Scientist: The target is NADH dehydrogenase [ubiquinone] 1 alpha subcomplex assembly factor 3 from Mesangiospermae, possibly just one domain: MGLRGGGAVAGQLPNLIRSLRKEAHPKTRAQQSLPSLRRAFSLYDQINLIDNVPDDQLRFQGYTDTGFKVNGVDYEGSLLCIGNMLMSWAPKKFSDITPDSLSMFQLMRPIPEILILGCGRFIEPVDPEVRRFIRSTGMKLEAVDSRNAISTYNILNEEGRIVAAALLPYGCGVSS

The starting design is a 74-residue minibinder: DFSYEDLQEMNFEELREFLRELVEEMREEAKLQENPEEYREFRIYLVRMIIALARMMGVISPEQKEELLREFAQ

Predicted structure:
């Protein structure tokens, strides 16, 4: 059994983590003897938006067939954008998108209000299994082409909403 | 500090070693806890979080994800 409370994974973790941090928390103890645990807590804090600082807010400035420009930097491949985190995303084409490719959203808190899914050049019907998975997390789903996806992300993010974007490049699935 | 960007740069063997060290550290730390079972559940959560993130970022394959879960999510 992973958590108390009848299967709700993330509902109990903040209290548990606070308790465990009190016992190991002096920064010096974790740094001296528990280096991998310190690294895991750093990731936990980032994933759960504890360290999300809005002074470097992400904004998409453009797209190509293979990637995106964000805050003046060109990125290749699929991207996952949550708060101020911008990371590579494993799916390379629409058929690669599965619940497995979005599984961290089951674990994170707070849950983003909406997941914007950039489907590449054309809107395609989202697999019912994927749609059910996203619904189970509590997020709303907005599936659009990747050009509209980055515009929508910018608007919602600049309004101060907690949003995520999972983006295939505009030209994905097309031979180049 | 260690970040998702550092994780993104790992290969499978580096991730496996990170998880091995994490589990080892937390199993030893559990011996000092008032409630070792809650600590075990927390360890499993952290392992699953790291593996899920690595899988989503494409650092590991689906097969490698299952291997790591089998090895470390216990």
């Amino acid at each position: 059994m992973g958590l108390r409370g009848g299967g709700a994974v993330a509902g109990q973790l903040p209290n548990l983590i606070r308790s465990l941090r009190k016992e190991a928390h002096p920064k010096t103890r974790a740094q001296q003897s528990l280096p991998s645990l310190r690294r895991a807590f750093s990731l936990y804090d980032q994933i759960n938006l504890i360290d999300n600082v809005p002074d470097d807010q992400l904004r998409f400035q453009g797209y190509t067939d293979t990637g995106f420009k964000v805050n003046g930097v060109d990125y290749e491949g699929s991207l996952l954008c949550i708060g101020n985190m911008l990371m590579s995303w494993a799916p390379k084409k629409f058929s690669d998108i599965t619940p497995d490719s979005l599984s961290m959203f089951q674990l994170m808190r707070p849950i983003p209000e909406i997941l914007i899914l950039g489907c590449g050049r054309f809107i395609e019907p989202v697999d019912p299994e994927v749609r059910r998975f996203i619904r189970s997390t509590g997020m709303k789903l907005e599936a659009v082409d990747s050009r509209n996806a980055i515009s929508t992300y910018n608007i919602l993010n600049e309004e101060g909403r907690i949003v995520a974007a999972a983006l295939l490049p505009y030209g994905c699935g097309v031979s180049s | 500090d260690f970040s998702y960007e550092d994780l993104q740069e790992m290969n499978f063997e580096e991730l496996r070693e990170f998880l091995r060290e994490l589990v080892e550290e937390m199993r030893e730390e559990a011996k000092l806890q008032e409630n070792p079972e809650e600590y075990r559940e927390f360890r499993i959560y952290l392992v699953r979080m790291i593996i899920a993130l690595a899988r989503m970022m494409g650092v590991i394959s689906p097969e490698q994800k299952e291997e790591l879960l089998r090895e470390f999510a216990q």

Where does it sit?

Colleague: Binder helix 2 lies against target Leu34 to Ala40, while helix 3 meets hydrophobic target residues including Leu13, Ile17, Tyr44 and Met104. The binder's N-terminal end reaches target Ser42, Gln46 and Met85. Every structure and effect on binding here is computed, not measured.

Scientist: Does mutating glutamate 29 to methionine and tyrosine 45 to glutamate make this a weaker binder?

Colleague: Yes, it is predicted to be far weaker, and the pose differs. Position 29 loses its salt bridge to target Arg29. Position 45 gives up its packing against target Leu13, Tyr44 and Leu107, a surface that probably suits a carboxylate poorly. The starting design remains the parent, the one we build on.

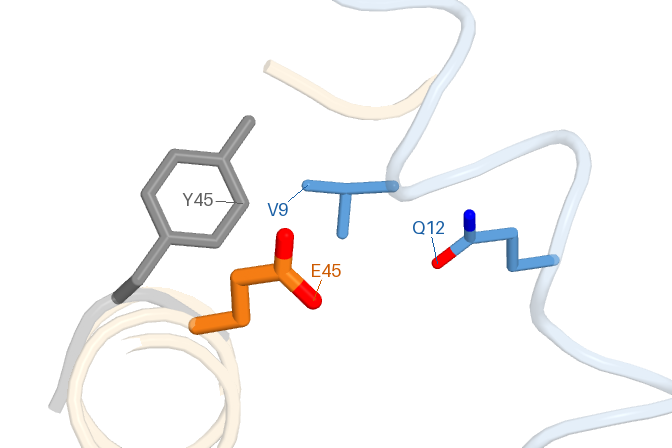
Tyrosine 45 to glutamate, with the old binder overlaid on the new pose, shows the old side chain in gray, the new in orange, and target Val9 and Gln12 in blue. Only one of the repeated predictions is pictured each time, with dashes for its possible hydrogen bonds; the text goes by what most predictions agree on, which may be fewer bonds.

Scientist: Do phenylalanine 2 to methionine, serine 3 to threonine and tyrosine 4 to phenylalanine weaken the interaction?

Colleague: No, the modelled interaction is essentially unaffected, so the parent stays. Binder Met2 still rests against target Arg39 and Leu43 and adds a backbone hydrogen bond to Gln46. Without its hydroxyl, position 4 loses a hydrogen bond to target Leu86 but gains hydrophobic contacts, which may compensate.

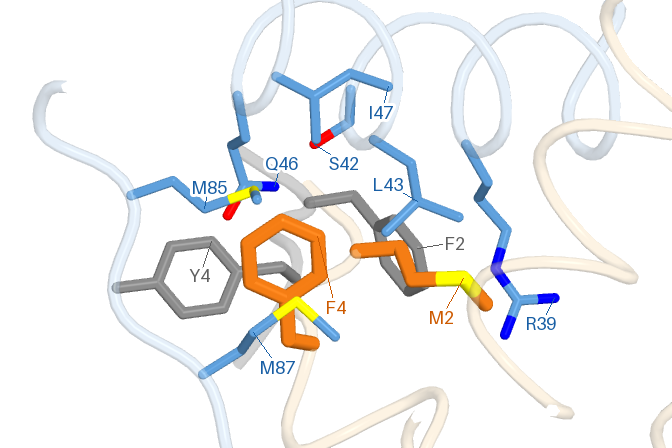
Tyrosine 4 to phenylalanine and phenylalanine 2 to methionine are shown with target Arg39, Leu43 and Gln46.

Scientist: Would you expect leucine 22 to glutamate and glutamate 41 to phenylalanine to destabilise the complex?

Colleague: Yes, severely: the prediction finds no reliable pose. Binder Leu22 sits against target Ser36, Leu37 and Ala40 in the parent, and burying a charge there is probably costly. Position 41, beside target Gly2, may contribute too.

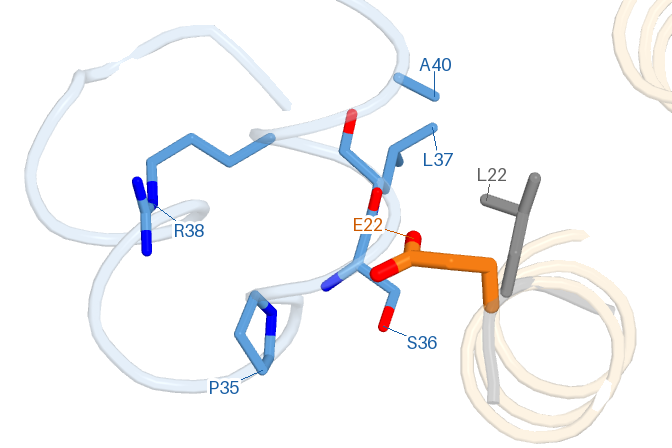
Leucine 22 to glutamate is overlaid on the parent's pose, with target Ser36, Leu37 and Ala40.

Scientist: Can you tell me whether phenylalanine 2 to methionine, tyrosine 4 to leucine and phenylalanine 42 to leucine improve or worsen binding?

Colleague: They improve predicted binding, and this variant becomes the parent. Binder Met2 again adds the backbone bond to target Gln46, and position 4 keeps target Met85 and Met87. Position 42 trades target Leu20 and Phe41 for Leu13 and Leu16, keeping Ile17. Since the neutral variant also has that methionine, the leucines may supply the better fit, though neither is tested alone.

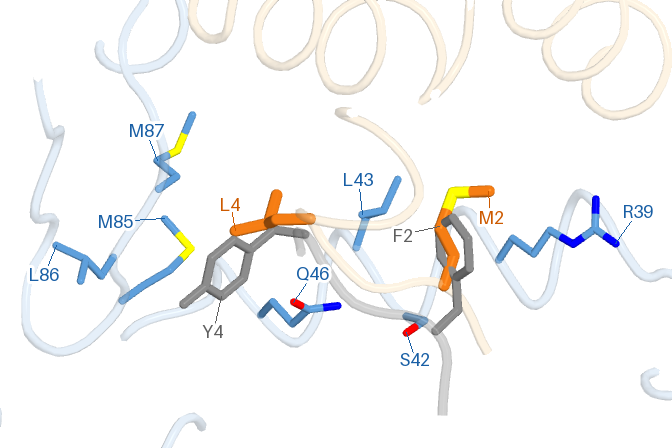
Tyrosine 4 to leucine and phenylalanine 2 to methionine are shown with target Leu43, Gln46, Met85 and Met87.

Scientist: Do methionine 49 to valine and leucine 53 to phenylalanine make it a weaker binder?

Colleague: Yes, much weaker in the prediction. The short valine no longer reaches target Leu43 and Tyr44, although the phenylalanine adds target Ile47. Lost reach and valine's poorer helix propensity are plausible causes.

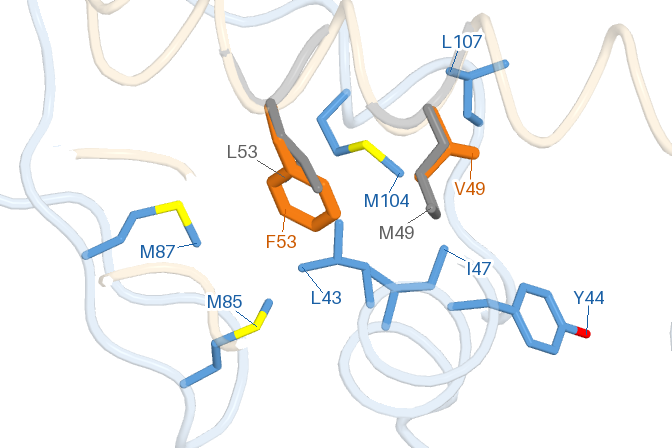
Methionine 49 to valine and leucine 53 to phenylalanine appear with target Leu43, Tyr44, Ile47 and Met104.

Scientist: Do methionine 2 to glutamine, leucine 22 to valine and methionine 56 to tryptophan weaken the interaction?

Colleague: Yes, the computed interaction weakens. Position 2 loses its steady contacts, position 22 lets go of target Leu37, and the tryptophan settles near target Ile82 and Met108 in a shifted pose. That new packing apparently fails to offset the losses.

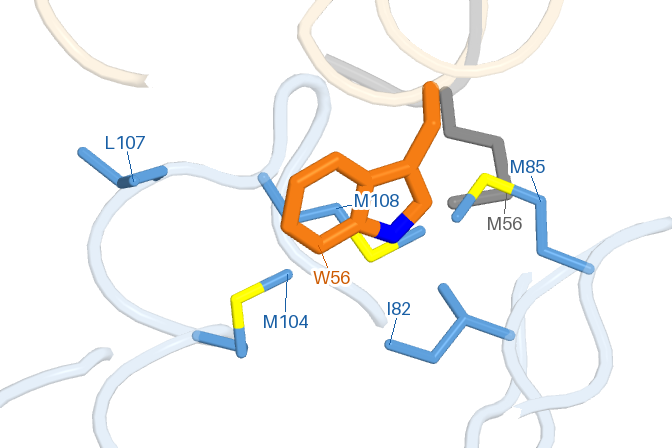
Methionine 56 to tryptophan appears with target Ile82, Met85 and Met108, the old binder overlaid on the new pose.

Scientist: Would you expect isoleucine 51 to threonine and proline 62 to serine to destabilise the complex?

Colleague: Yes, it is predicted to be less stable, although the serine gains a hydrogen bond to target Asp100. Position 51 has no lasting target contact either way, and the contacts offer no clear explanation.

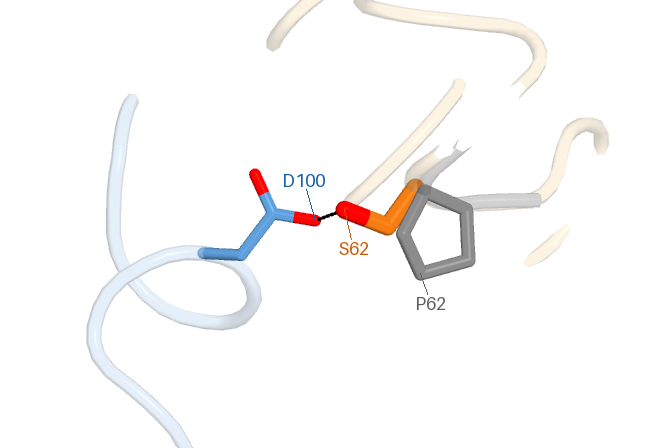
Proline 62 to serine is shown with target Asp100.

Scientist: Do glutamate 25 to leucine and methionine 56 to aspartate improve or worsen binding?

Colleague: They worsen modelled binding, and the pose shifts. Leucine cannot reproduce the glutamate's hydrogen bonds to the backbone of target Ser36 and Leu37. The aspartate bonds to target Asn84's backbone but brings a probably unwelcome charge beside Met85 and Met108.

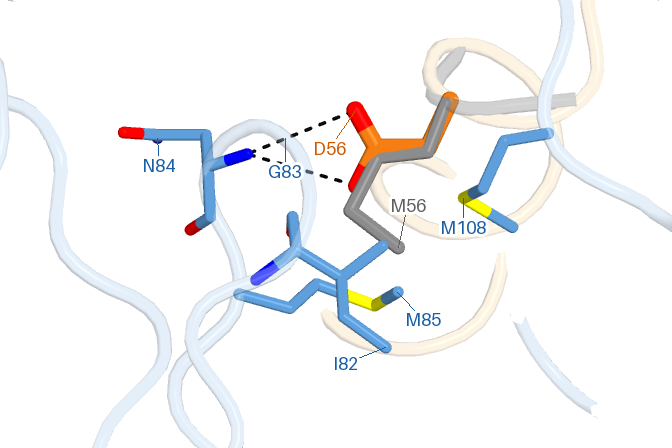
Methionine 56 to aspartate appears with target Asn84, Met85 and Met108, the old binder overlaid on the new pose.

Scientist: Do leucine 4 to arginine, tyrosine 39 to threonine and leucine 46 to valine make a weaker binder?

Colleague: Yes, a far weaker one is predicted, in a shifted pose. Position 4 loses target Met87 and its backbone bond to Gln46. The threonine, presumably too short, loses the tyrosine's packing against target Leu16 and Leu20 and its hydrogen bond to Ser19.

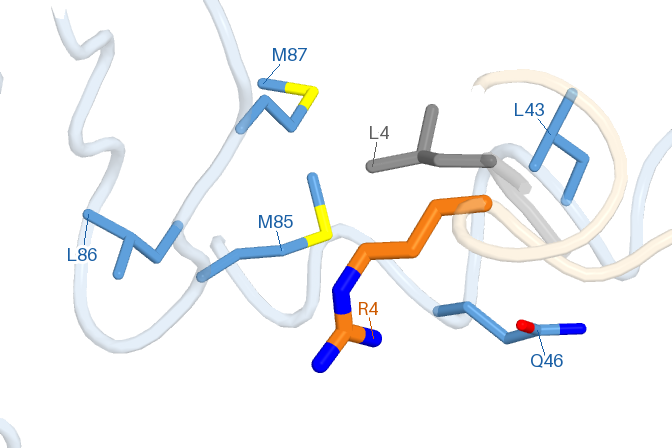
Leucine 4 to arginine is shown with target Gln46, Met85 and Met87.

Scientist: Do leucine 22 to tyrosine, glutamate 25 to tyrosine and glutamate 41 to leucine weaken the interaction?

Colleague: Yes, the predicted interaction weakens sharply. Position 25 again loses its bonds to the target backbone, and position 22 loses target Ser36. The rings may be too bulky here. As the pose shifts, position 41 moves from target Val9 to Leu3.

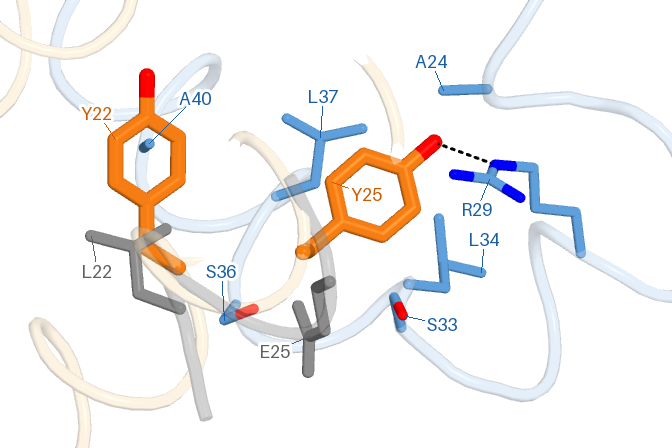
Glutamate 25 to tyrosine and leucine 22 to tyrosine appear with target Ser33, Ser36, Leu37 and Ala40.

Scientist: Would you expect glutamate 38 to alanine and glutamate 41 to glycine to destabilise the complex?

Colleague: No, the complex is predicted to be stabilised, and this becomes the parent. The trimmed positions now only graze target Leu16 and Val9. The pose shifts, moving binder Leu4 from target Met85 and Met87 to Ile47, Met104 and Leu107. Some losing variants share that move, so it cannot be the whole explanation. Removing charges beside hydrophobic target residues may help.

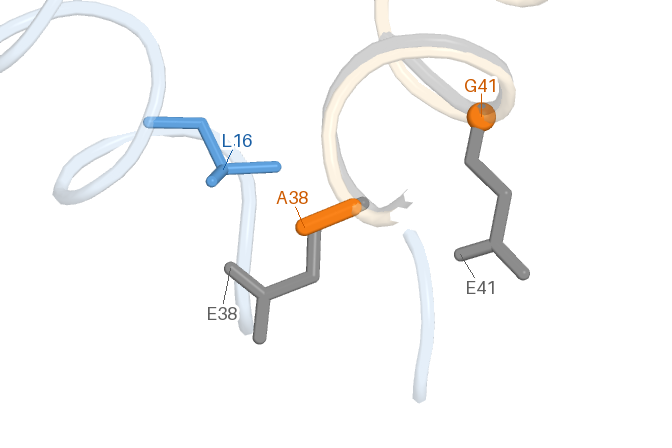
Glutamate 41 to glycine and glutamate 38 to alanine appear with target Leu16, the old binder overlaid on the new pose.

Scientist: Do glutamate 29 to aspartate, arginine 55 to tyrosine and methionine 57 to alanine improve or worsen binding?

Colleague: They greatly worsen predicted binding. Position 29 loses target Leu34 while staying near the like charge of Glu23, position 57 loses target Leu107, and the tyrosine finds no steady partner. The lost hydrophobic packing probably matters.

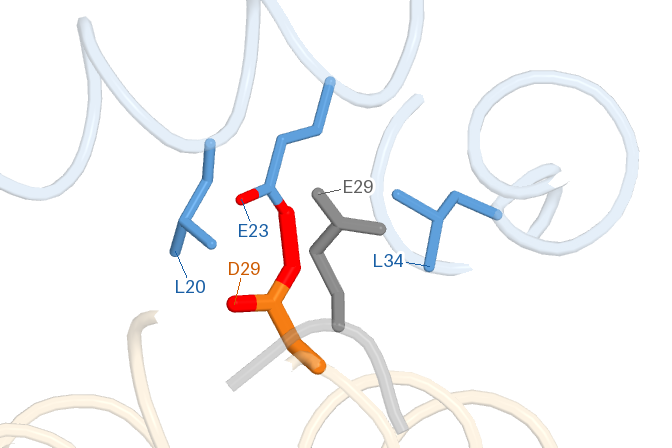
Glutamate 29 to aspartate is shown with target Leu20, Glu23 and Leu34.

Scientist: Do leucine 42 to methionine and tyrosine 45 to glutamate make a weaker binder?

Colleague: Yes, weaker as modelled. Position 42 swaps target Leu13 for Leu20, while position 45 loses target Tyr44, Leu49 and Asn52. Both variants with glutamate here fare badly, suggesting the ring matters, though neither isolates it.

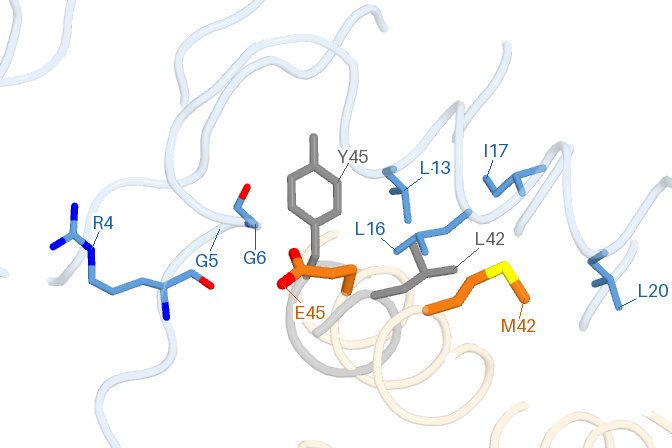
Tyrosine 45 to glutamate and leucine 42 to methionine appear with target Leu13, Leu16, Ile17 and Leu20.

Scientist: Do phenylalanine 18 to serine and leucine 46 to valine weaken the interaction?

Colleague: Yes, drastically in the prediction, with no trustworthy pose. In the parent, the phenylalanine covers target Ser36, Arg39 and Leu43, and the leucine meets target Phe41. Shrinking both probably removes packing that seats helices 2 and 3.

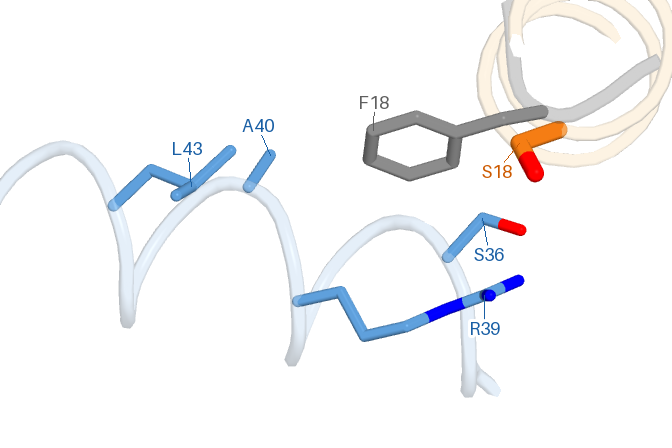
Phenylalanine 18 to serine is overlaid on the parent's pose, with target Ser36, Arg39 and Leu43.

Scientist: Would you expect tyrosine 45 to phenylalanine and isoleucine 50 to leucine to destabilise the complex?

Colleague: No, expected stability is about the same, and the parent stays. Phenylalanine keeps the tyrosine's packing partners, so the hydroxyl seems dispensable. The leucine only brushes target Ala40 and Leu43.

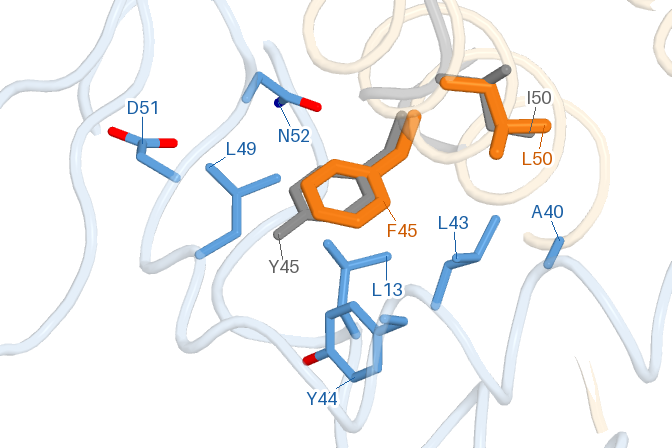
Tyrosine 45 to phenylalanine and isoleucine 50 to leucine appear with target Leu13, Ala40, Tyr44 and Leu49.

Scientist: Do aspartate 1 to leucine, phenylalanine 18 to methionine and glutamate 29 to glutamine improve or worsen binding?

Colleague: They worsen computed binding. Position 18 keeps target Arg39 but loses Ser36 and Leu43, which may outweigh removing the like charge beside target Glu23. Position 1 hardly engages either way.

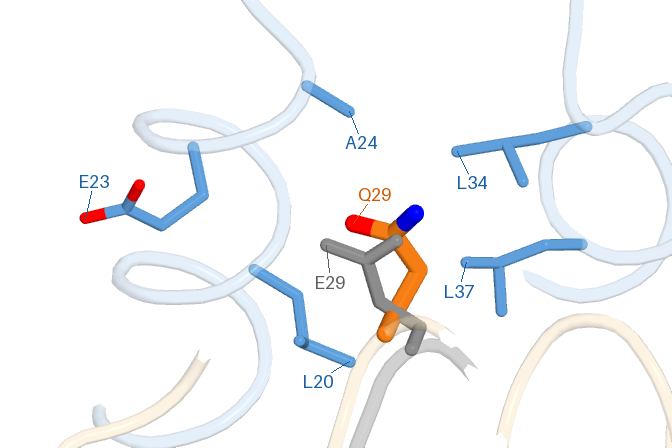
Glutamate 29 to glutamine is shown with target Leu20, Glu23 and Leu34.

Scientist: Do leucine 4 to valine and glutamate 29 to lysine make a weaker binder?

Colleague: Yes, weaker by prediction. Valine falls short of target Ile47 and Met104. Lysine lies against target Leu20 and Glu23 but forms no salt bridge and gives up Leu34. Either mutation could be responsible.

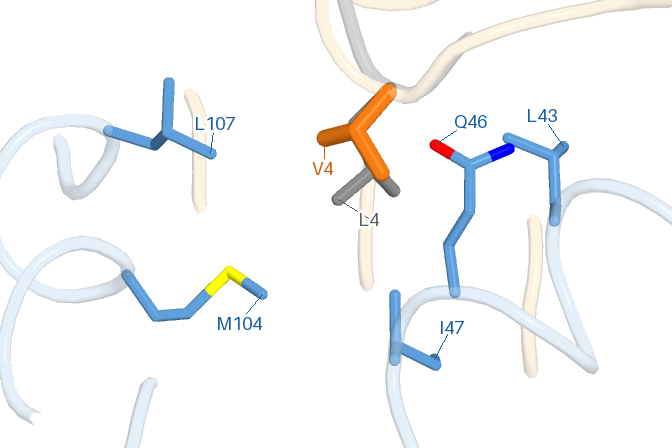
Leucine 4 to valine is shown with target Gln46, Ile47, Met104 and Leu107.

Scientist: Do leucine 4 to phenylalanine, tyrosine 39 to phenylalanine and arginine 48 to lysine weaken the interaction?

Colleague: Yes, the modelled interaction weakens greatly, although position 4 adds target Leu43. Position 39 loses target Leu16 and the hydrogen bond to Ser19. Lysine keeps the salt bridge to target Asp55 but loses arginine's bonds to the backbone of Val53 and Pro54, suggesting charge alone is insufficient.

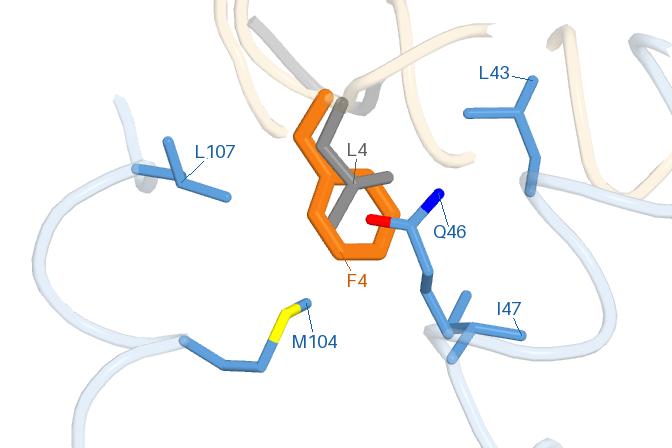
Leucine 4 to phenylalanine is shown with target Leu43, Ile47, Met104 and Leu107.

Scientist: Which design comes out best?

Colleague: The one combining phenylalanine 2 to methionine, tyrosine 4 to leucine, glutamate 38 to alanine, glutamate 41 to glycine and phenylalanine 42 to leucine. It has a confidently modelled interface and is predicted to bind far better than the start: DMSLEDLQEMNFEELREFLRELVEEMREEAKLQENPEAYRGLRIYLVRMIIALARMMGVISPEQKEELLREFAQ

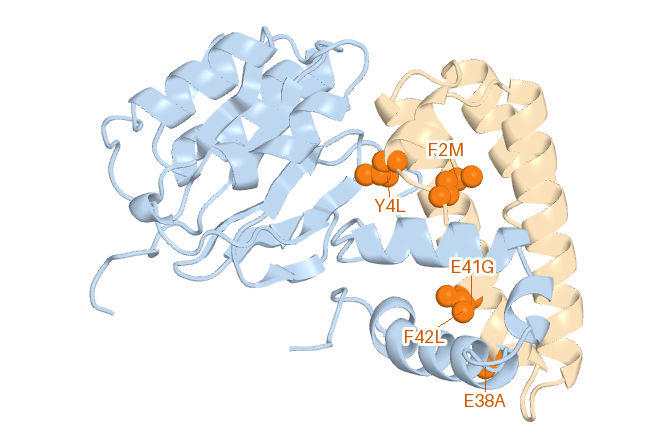
The final complex shows the target in pale blue, the binder in pale orange, and side chains differing from the start as orange spheres.

Scientist: So what does this target want from a binder?

Colleague: The mutations come in groups, so individual preferences are inferences. The predictions favor hydrophobic side chains of suitable reach: leucine at binder 4 against target Ile47 and Met104, at 22 against target Leu37, and at 42 against target Leu13 and Ile17, plus methionines at binder 2, 49, 56 and 57. They favor aromatic rings at binder 18 and 45, against target Leu43 and Tyr44 respectively, and small, uncharged residues at binder 38 and 41.

They also favor keeping specific hydrogen bonds: binder Glu25 to the backbone of target Ser36 and Leu37, binder Tyr39 to target Ser19, and binder Arg48 to the backbone of target Val53 and Pro54. They disfavor variants that put charge at binder 4, 22, 45 or 56, shorten packing residues to valine, or remove those hydrogen-bonding groups.